The surface this nanobody covers is mostly charged, a set of loops and the helices beside them, with a few hydrophobic side chains lying among the acids and bases. The target is the protein component of ribonuclease P from Candidatus Curtissbacteria. Every structure and outcome here is a model's prediction of the interface, and nothing has been measured at the bench.

Target sequence: MLPSKSRLKTSFFRSESKKYKKRVWGKNIVLSFEKGSGQLKAGVVVSKKIAALATRRNRIKRMIYESLRGYQDKLNGDLVIIVKEDLADLKKAEVEKILQPLLKKLI

Starting nanobody: DVQLQASGGGSVQAGGSLRLSCVASQNISSMNSMGWYRQVPGSQRERVALIIRDFRAYAGSVEGRFTISRDNAKNSIYLQMNNLKPEDSAVYYCRAFRGEDYWGQGTQVTVSS

Predicted starting complex, target first:
Amino acid sequence: MLPSKSRLKTSFFRSESKKYKKRVWGKNIVLSFEKGSGQLKAGVVVSKKIAALATRRNRIKRMIYESLRGYQDKLNGDLVIIVKEDLADLKKAEVEKILQPLLKKLI
Amino acid sequence: DVQLQASGGGSVQAGGSLRLSCVASQNISSMNSMGWYRQVPGSQRERVALIIRDFRAYAGSVEGRFTISRDNAKNSIYLQMNNLKPEDSAVYYCRAFRGEDYWGQGTQVTVSS
């Protein structure tokens, strides 16, 4: 699981970035990446419209953060992972199958 | 408030094929996810296949042999089961999720060696 110190703070999501961002569009997940010089900072966005129950939103976030394990040395900058479907019924390995091809486009 | 009716089970020899059907009483395009589960007496119900939009997931034991599909016009999902093995014998249930779980009544699949 991606350590909490490598996760984007809530204040990041409130600000509007003026920096260039690269987007990768998948059917279930969209990535927004702003390259930087520091270690990977990542955040996961799961809205109530995607999953109404907090337990399901938290499960989705956990699986995605677990799937980012090992990318701390491969990506430098700020990564926002925007979830477009309720993925809470998937296993971690299945979330990885969705996420890995998208992450490879950022390397 | 969503009714699911599963059918298509039966007896078949190992290596054979069956196709399960699950008809929903409401528009399946509104479901967050749909899938097939199976249960052998004395065991927990296990997920066999799941569909979320265009993403399909399978249990490792059925990968390459089973295919889940959806027909929105018929409000149905299907499970095509090929190269059946005795360990596939179980009651198969369809499931839909939209805020809460909805389950079909199940259909028995029996595979003899």

Numbering simply runs along each chain, without an antibody scheme. At the start, the binder's CDR2 lays Ile52 and Phe55 on the target's Leu87, Leu90 and Ile98, while binder Arg53 and Asp54 pair with target Glu85 and Lys27. Binder Ser33, Arg47, Leu50 and Arg95 gather around target Asp89, and binder Phe97 rests on target Arg56. All edits are to the nanobody, and each variant is compared with its parent, the best design so far.

Leu50Asn with Phe97Asn is a large predicted loss. In the parent, Leu50 in CDR2 sits against the target's Asp89 and Phe97 in CDR3 against its Arg56. With small polar amides at both places, the model finds no convincing way to dock the binder. Lost nonpolar surface is a plausible cause, though the blame cannot be divided.

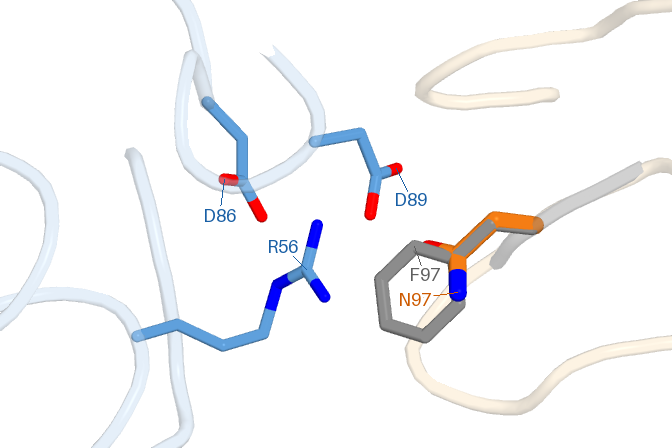
Phe97Asn overlaid on the parent's pose near target Arg56, Asp86 and Asp89, with the old side chain gray, the new one orange and target residues blue. Only one of the repeated predictions is pictured each time, with dashes for its possible hydrogen bonds; only those that persist from model to model count as bonds in the text.

Leu50Pro with Arg95Leu comes out far behind in the prediction. No reliable pose emerges. Leucine cannot keep the salt bridge from CDR3's Arg95 to the target's Asp89, and proline may distort the strand carrying position 50. Removing the positive charge near target Arg56 evidently does not make up for this.

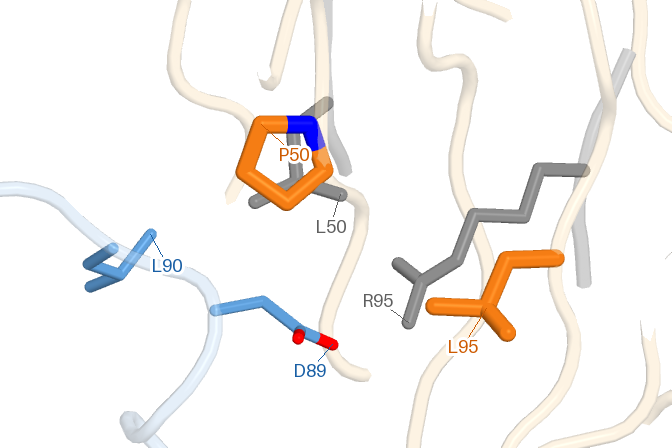
Leu50Pro and Arg95Leu beside target Asp89 and Leu90.

Asp54Ser with Phe97Pro ranks about level with the parent, which stays. Ser54 gives up the salt bridge to the target's Lys27 but still leans on it, and hydrogen bonds to target Asn28 and Glu85. Pro97 leaves target Arg56 and only grazes Asp89, while binder Ile52 slips off the two leucines. The new polar contacts may offset the losses.

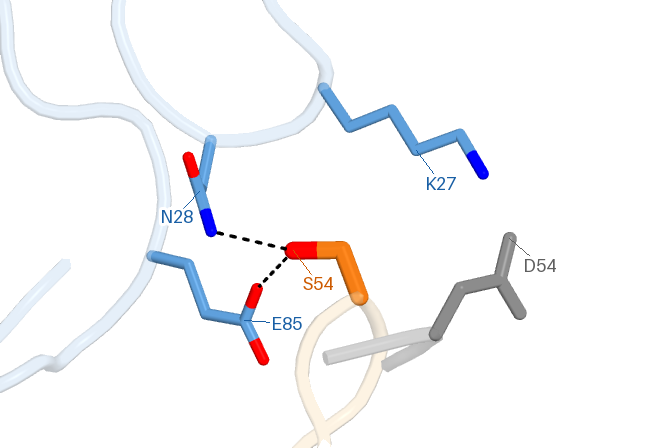
Asp54Ser with target Lys27, Asn28 and Glu85.

For Ile52Ser with Phe97Leu, the predicted effect is strongly negative. Ile52 covers the target's Glu85, Leu87 and Leu90 in the parent, and a small hydroxyl side chain is a poor partner for leucines. That is a reasonable suspect, but position 97 also loses its ring, and the docking is too uncertain to inspect.

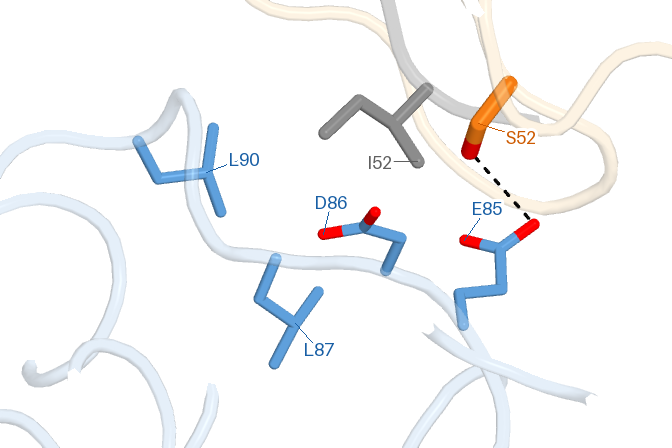
Ile52Ser with target Glu85, Asp86, Leu87 and Leu90.

Ile52Val with Arg53Tyr is predicted to bind worse. Valine, one carbon shorter, keeps the target's Leu90 but no longer reaches Glu85 or Leu87. Tyr53 still lies against target Glu85, but a neutral ring cannot form arginine's salt bridge. Either loss could matter.

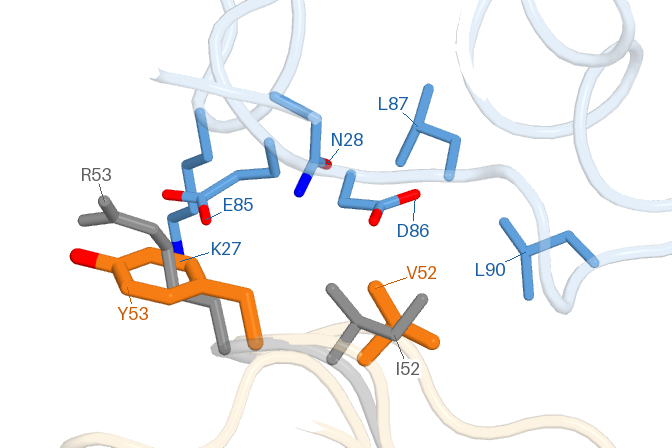
Ile52Val and Arg53Tyr among target Lys27, Asn28, Glu85, Leu87 and Leu90.

Tyr58Arg with Phe97Val also ranks worse. Position 58 in CDR2 only brushes the target's Glu94 with either side chain, so the new charge finds no salt bridge. Val97 loses the contact with target Arg56. Pro97 lost it too without an overall penalty, but came with new hydrogen bonds from Ser54 that this variant lacks.

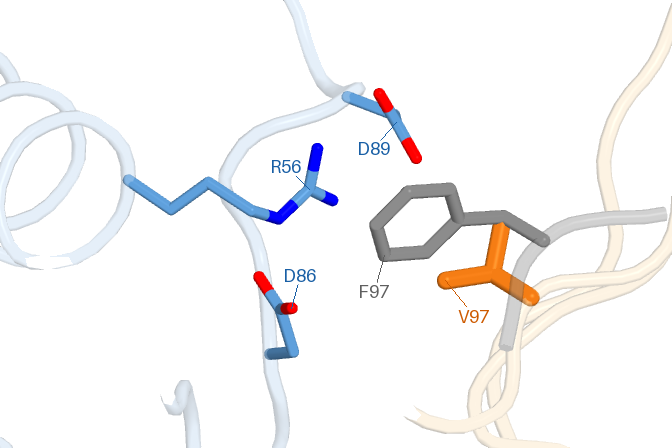
Phe97Val near target Arg56, Asp86 and Asp89.

Asn32Ser with Ile52Val comes out ahead in the prediction and becomes the parent. Position 32 in CDR1 hardly meets the target's Asp86 before or after. Val52 again keeps only target Leu90, while binder Asp54 settles against Lys27 and binder Phe55 extends to Lys97. These shifts do not clearly explain the gain. Valine is evidently acceptable at 52, which casts suspicion on Arg53Tyr in the earlier pair.

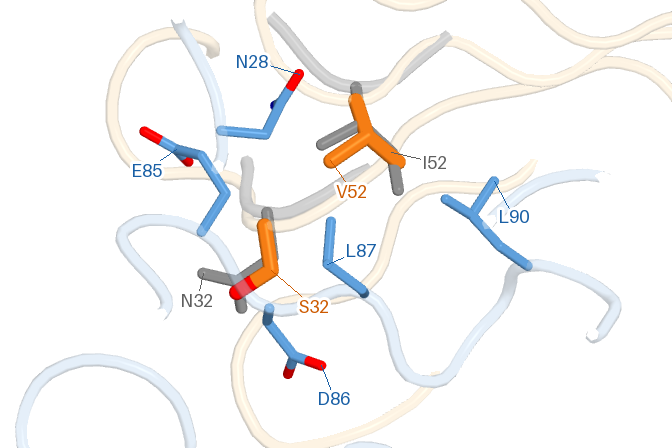
Ile52Val and Asn32Ser with target Asn28, Glu85, Asp86, Leu87 and Leu90.

Asp54Arg with Phe55Pro ranks much worse. Arg54 puts a positive charge beside the target's Lys27, replacing a salt bridge with likely repulsion. Phe55 spanned target Leu90, Glu94, Lys97 and Ile98, whereas proline reaches just Asn28 and Ile98. Binder Arg53 also loses its bridge to Glu85, so both charge pairing and hydrophobic cover suffer.

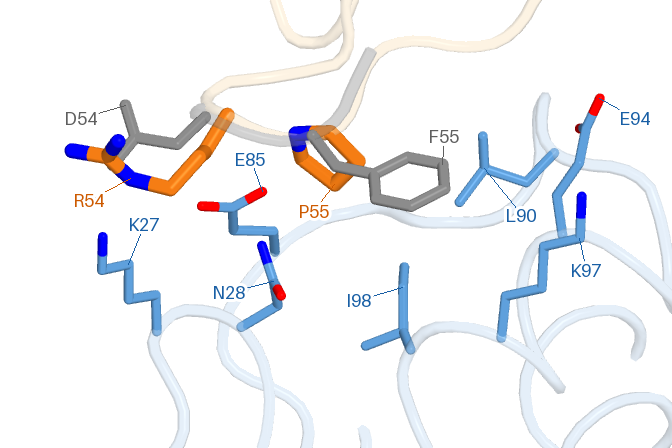
Phe55Pro and Asp54Arg with target Lys27, Glu85, Leu90, Glu94, Lys97 and Ile98.

Ser33Glu with Phe55Pro is a heavy predicted loss, and the binder has no dependable placement. Ser33 in CDR1 hydrogen bonds to the target's Asp89 in the parent, so glutamate would probably bring acid up against acid. The aromatic ring at 55 is missing again as well.

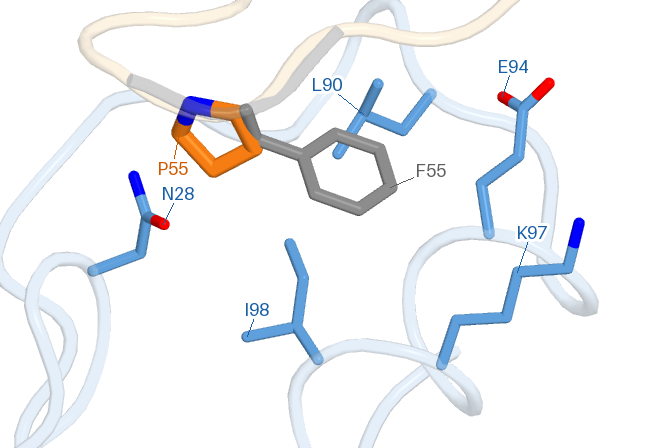
Phe55Pro overlaid on the parent's pose near target Leu90, Glu94, Lys97 and Ile98.

Val52Glu with Phe55Asn is predicted to bind far worse. Both original side chains cover the target's Leu90, and the model cannot settle on a complex without them. Burying a carboxylate and an amide there would likely cost their hydration and return little.

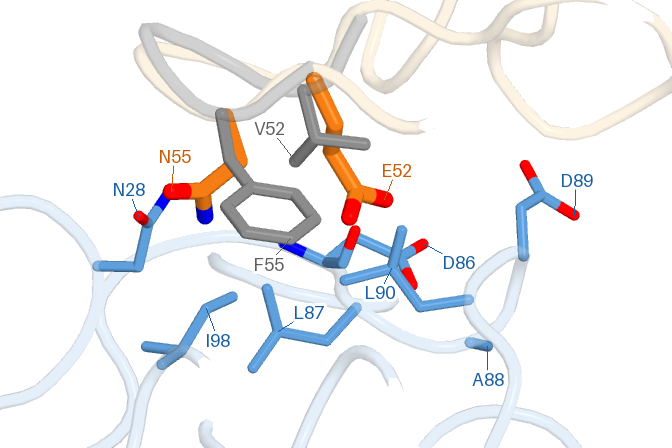
Val52Glu and Phe55Asn overlaid on the parent's pose near target Leu87, Asp89, Leu90 and Ile98.

Phe55Arg with Arg95His falls far behind in the prediction, again without a trustworthy pose. Arginine might seem suited to the target's Glu94, but it would also face Leu90, Ile98 and the positive Lys97. Histidine at 95 is shorter and mostly neutral, so it probably cannot maintain the bridge to target Asp89.

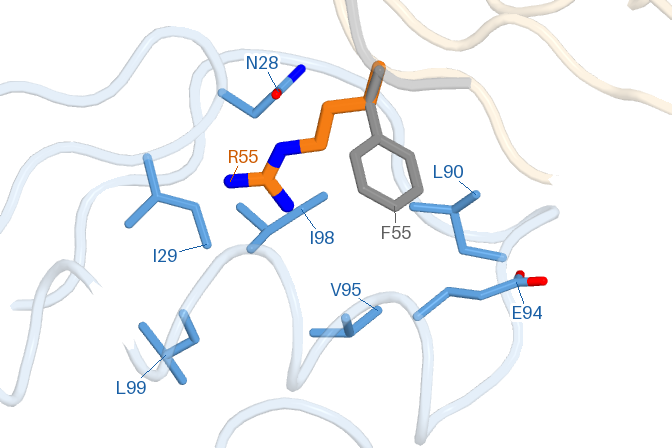
Phe55Arg overlaid on the parent's pose near target Leu90, Glu94 and Ile98.

With Arg53Leu and Asp54Trp, the predicted effect is sharply negative. Leu53 still touches the target's Glu85, and Trp54 lies against Lys27 and Asn28 and hydrogen bonds to the latter. Neither keeps its salt bridge, however. This polar edge apparently gains little from hydrophobic bulk.

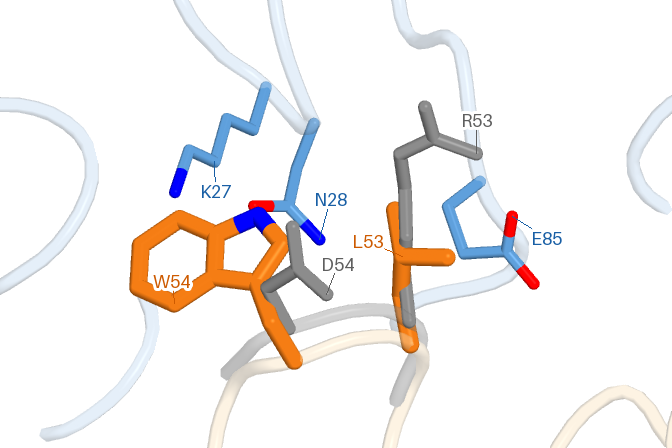
Arg53Leu and Asp54Trp with target Lys27, Asn28 and Glu85.

Ser32Gly with Phe97Arg is a predicted gain, and both edits pass into the new parent. Arg97 stays against the target's Arg56 despite their like charges and adds a salt bridge to Asp86, which phenylalanine could not do. Gly32 scarcely touches target Glu85. Binder Val52 gains a backbone hydrogen bond to Asn28, while the Ser33 bond to Asp89 and the Asp54 bridge to Lys27 drop out. The new bridge is an appealing explanation, though the edits are not tested separately.

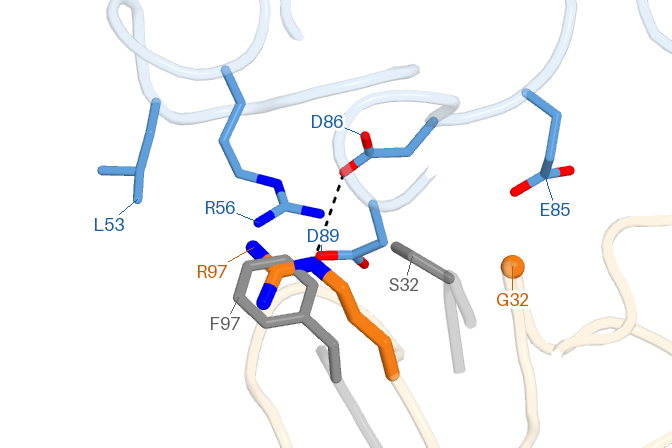
Phe97Arg and Ser32Gly with target Arg56, Glu85, Asp86 and Asp89.

Phe55Ile with Arg97His ranks worse. Ile55 holds the target's Leu90 and Ile98 and picks up Asn28, but lets go of the helix residues Glu94 and Lys97. His97 hydrogen bonds to target Arg56 and forfeits the bridge to Asp86. Binder Ser33 and Asp54 recover their polar contacts, which seems not to compensate.

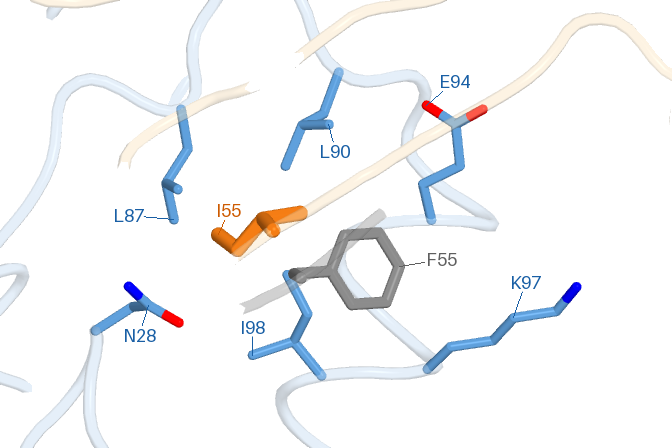
Phe55Ile with target Asn28, Leu90, Glu94, Lys97 and Ile98.

Met34Val with Val52Ile makes no real difference to the prediction, so the parent is kept. Position 34 in CDR1 has no lasting contact with the target in either form. Ile52 regains target Leu87 and preserves the backbone bond to Asn28, suggesting that either branched hydrophobic residue serves here.

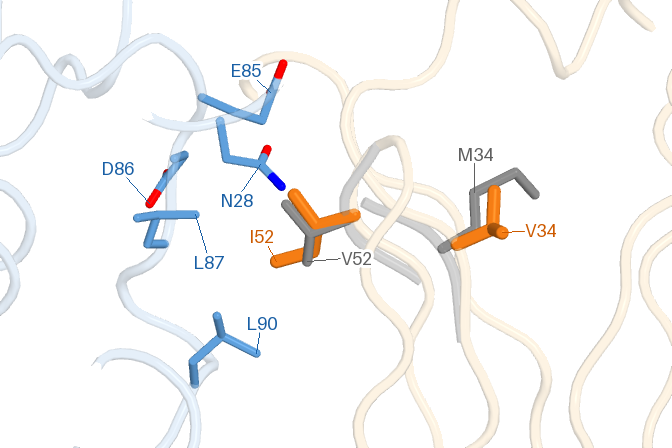
Val52Ile and Met34Val with target Asn28, Glu85, Leu87 and Leu90.

Gly32Leu with Leu50Arg ranks far worse, leaving no credible complex. Leu50 rests on the target's Asp89, so arginine looks like a natural partner. But binder Arg47 and Arg95 already attend that residue, and another long cation may crowd them. Leucine could also be too bulky where glycine sat.

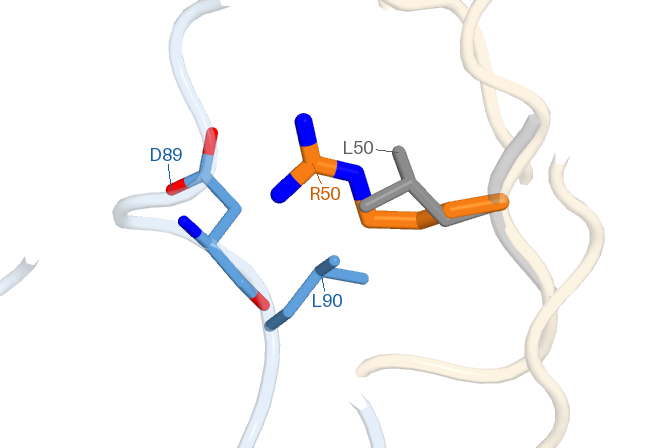
Leu50Arg overlaid on the parent's pose beside target Asp89 and Leu90.

Gly32Ser with Met34Val is predicted to bind better, and both edits are kept. The restored serine now sits against the target's Glu85, which glycine only skimmed, while Val34 stays clear of the target. Binder Arg53 gains contact with Lys27 and a hydrogen bond to the backbone of Lys84. Met34Val brought no gain when paired with Val52Ile, so serine may be responsible, although an indirect effect of valine remains possible.

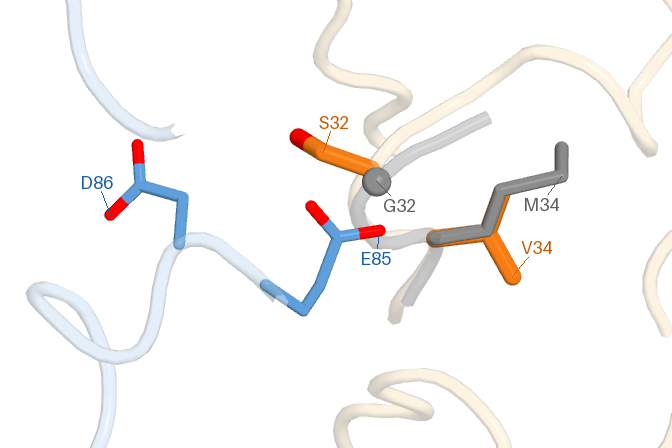
Gly32Ser and Met34Val with target Glu85 and Asp86.

That variant is the best overall. It carries Asn32Ser, Met34Val, Ile52Val and Phe97Arg relative to the start, ranks far better than the start in the prediction, and has a confidently modelled interface.

Final nanobody: DVQLQASGGGSVQAGGSLRLSCVASQNISSMSSVGWYRQVPGSQRERVALIVRDFRAYAGSVEGRFTISRDNAKNSIYLQMNNLKPEDSAVYYCRARRGEDYWGQGTQVTVSS

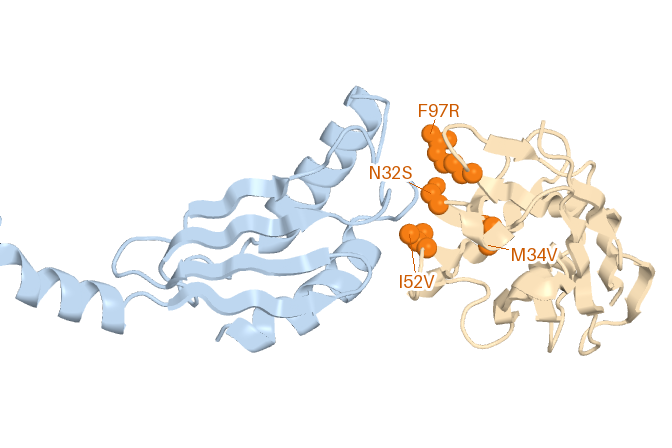
The whole final complex, with the target pale blue, the binder pale orange and side chains that differ from the start as orange spheres.

For this target, the predictions favor a hydrophobic center ringed by matched charges. The center is binder Phe55 over target Leu90, Ile98 and the neighboring helix surface, with valine or isoleucine at 52 and leucine at 50. Around it, they favor binder arginines facing the target's acids: Arg53 to Glu85, Arg97 to Asp86, Arg95 to Asp89 and the framework's Arg47, never edited, to Glu94. Small polar residues suit binder positions 32, 33 and 54, and the salt bridge from 54 appears dispensable.

The changes to avoid are polar or charged residues at 50, 52 or 55, proline at 50 or 55, an acid at 33, arginine or tryptophan at 54, and loss of the arginine at 53 or 95. Each appears only in variants predicted to bind worse, but always alongside a second edit, so these are trends and not isolated effects.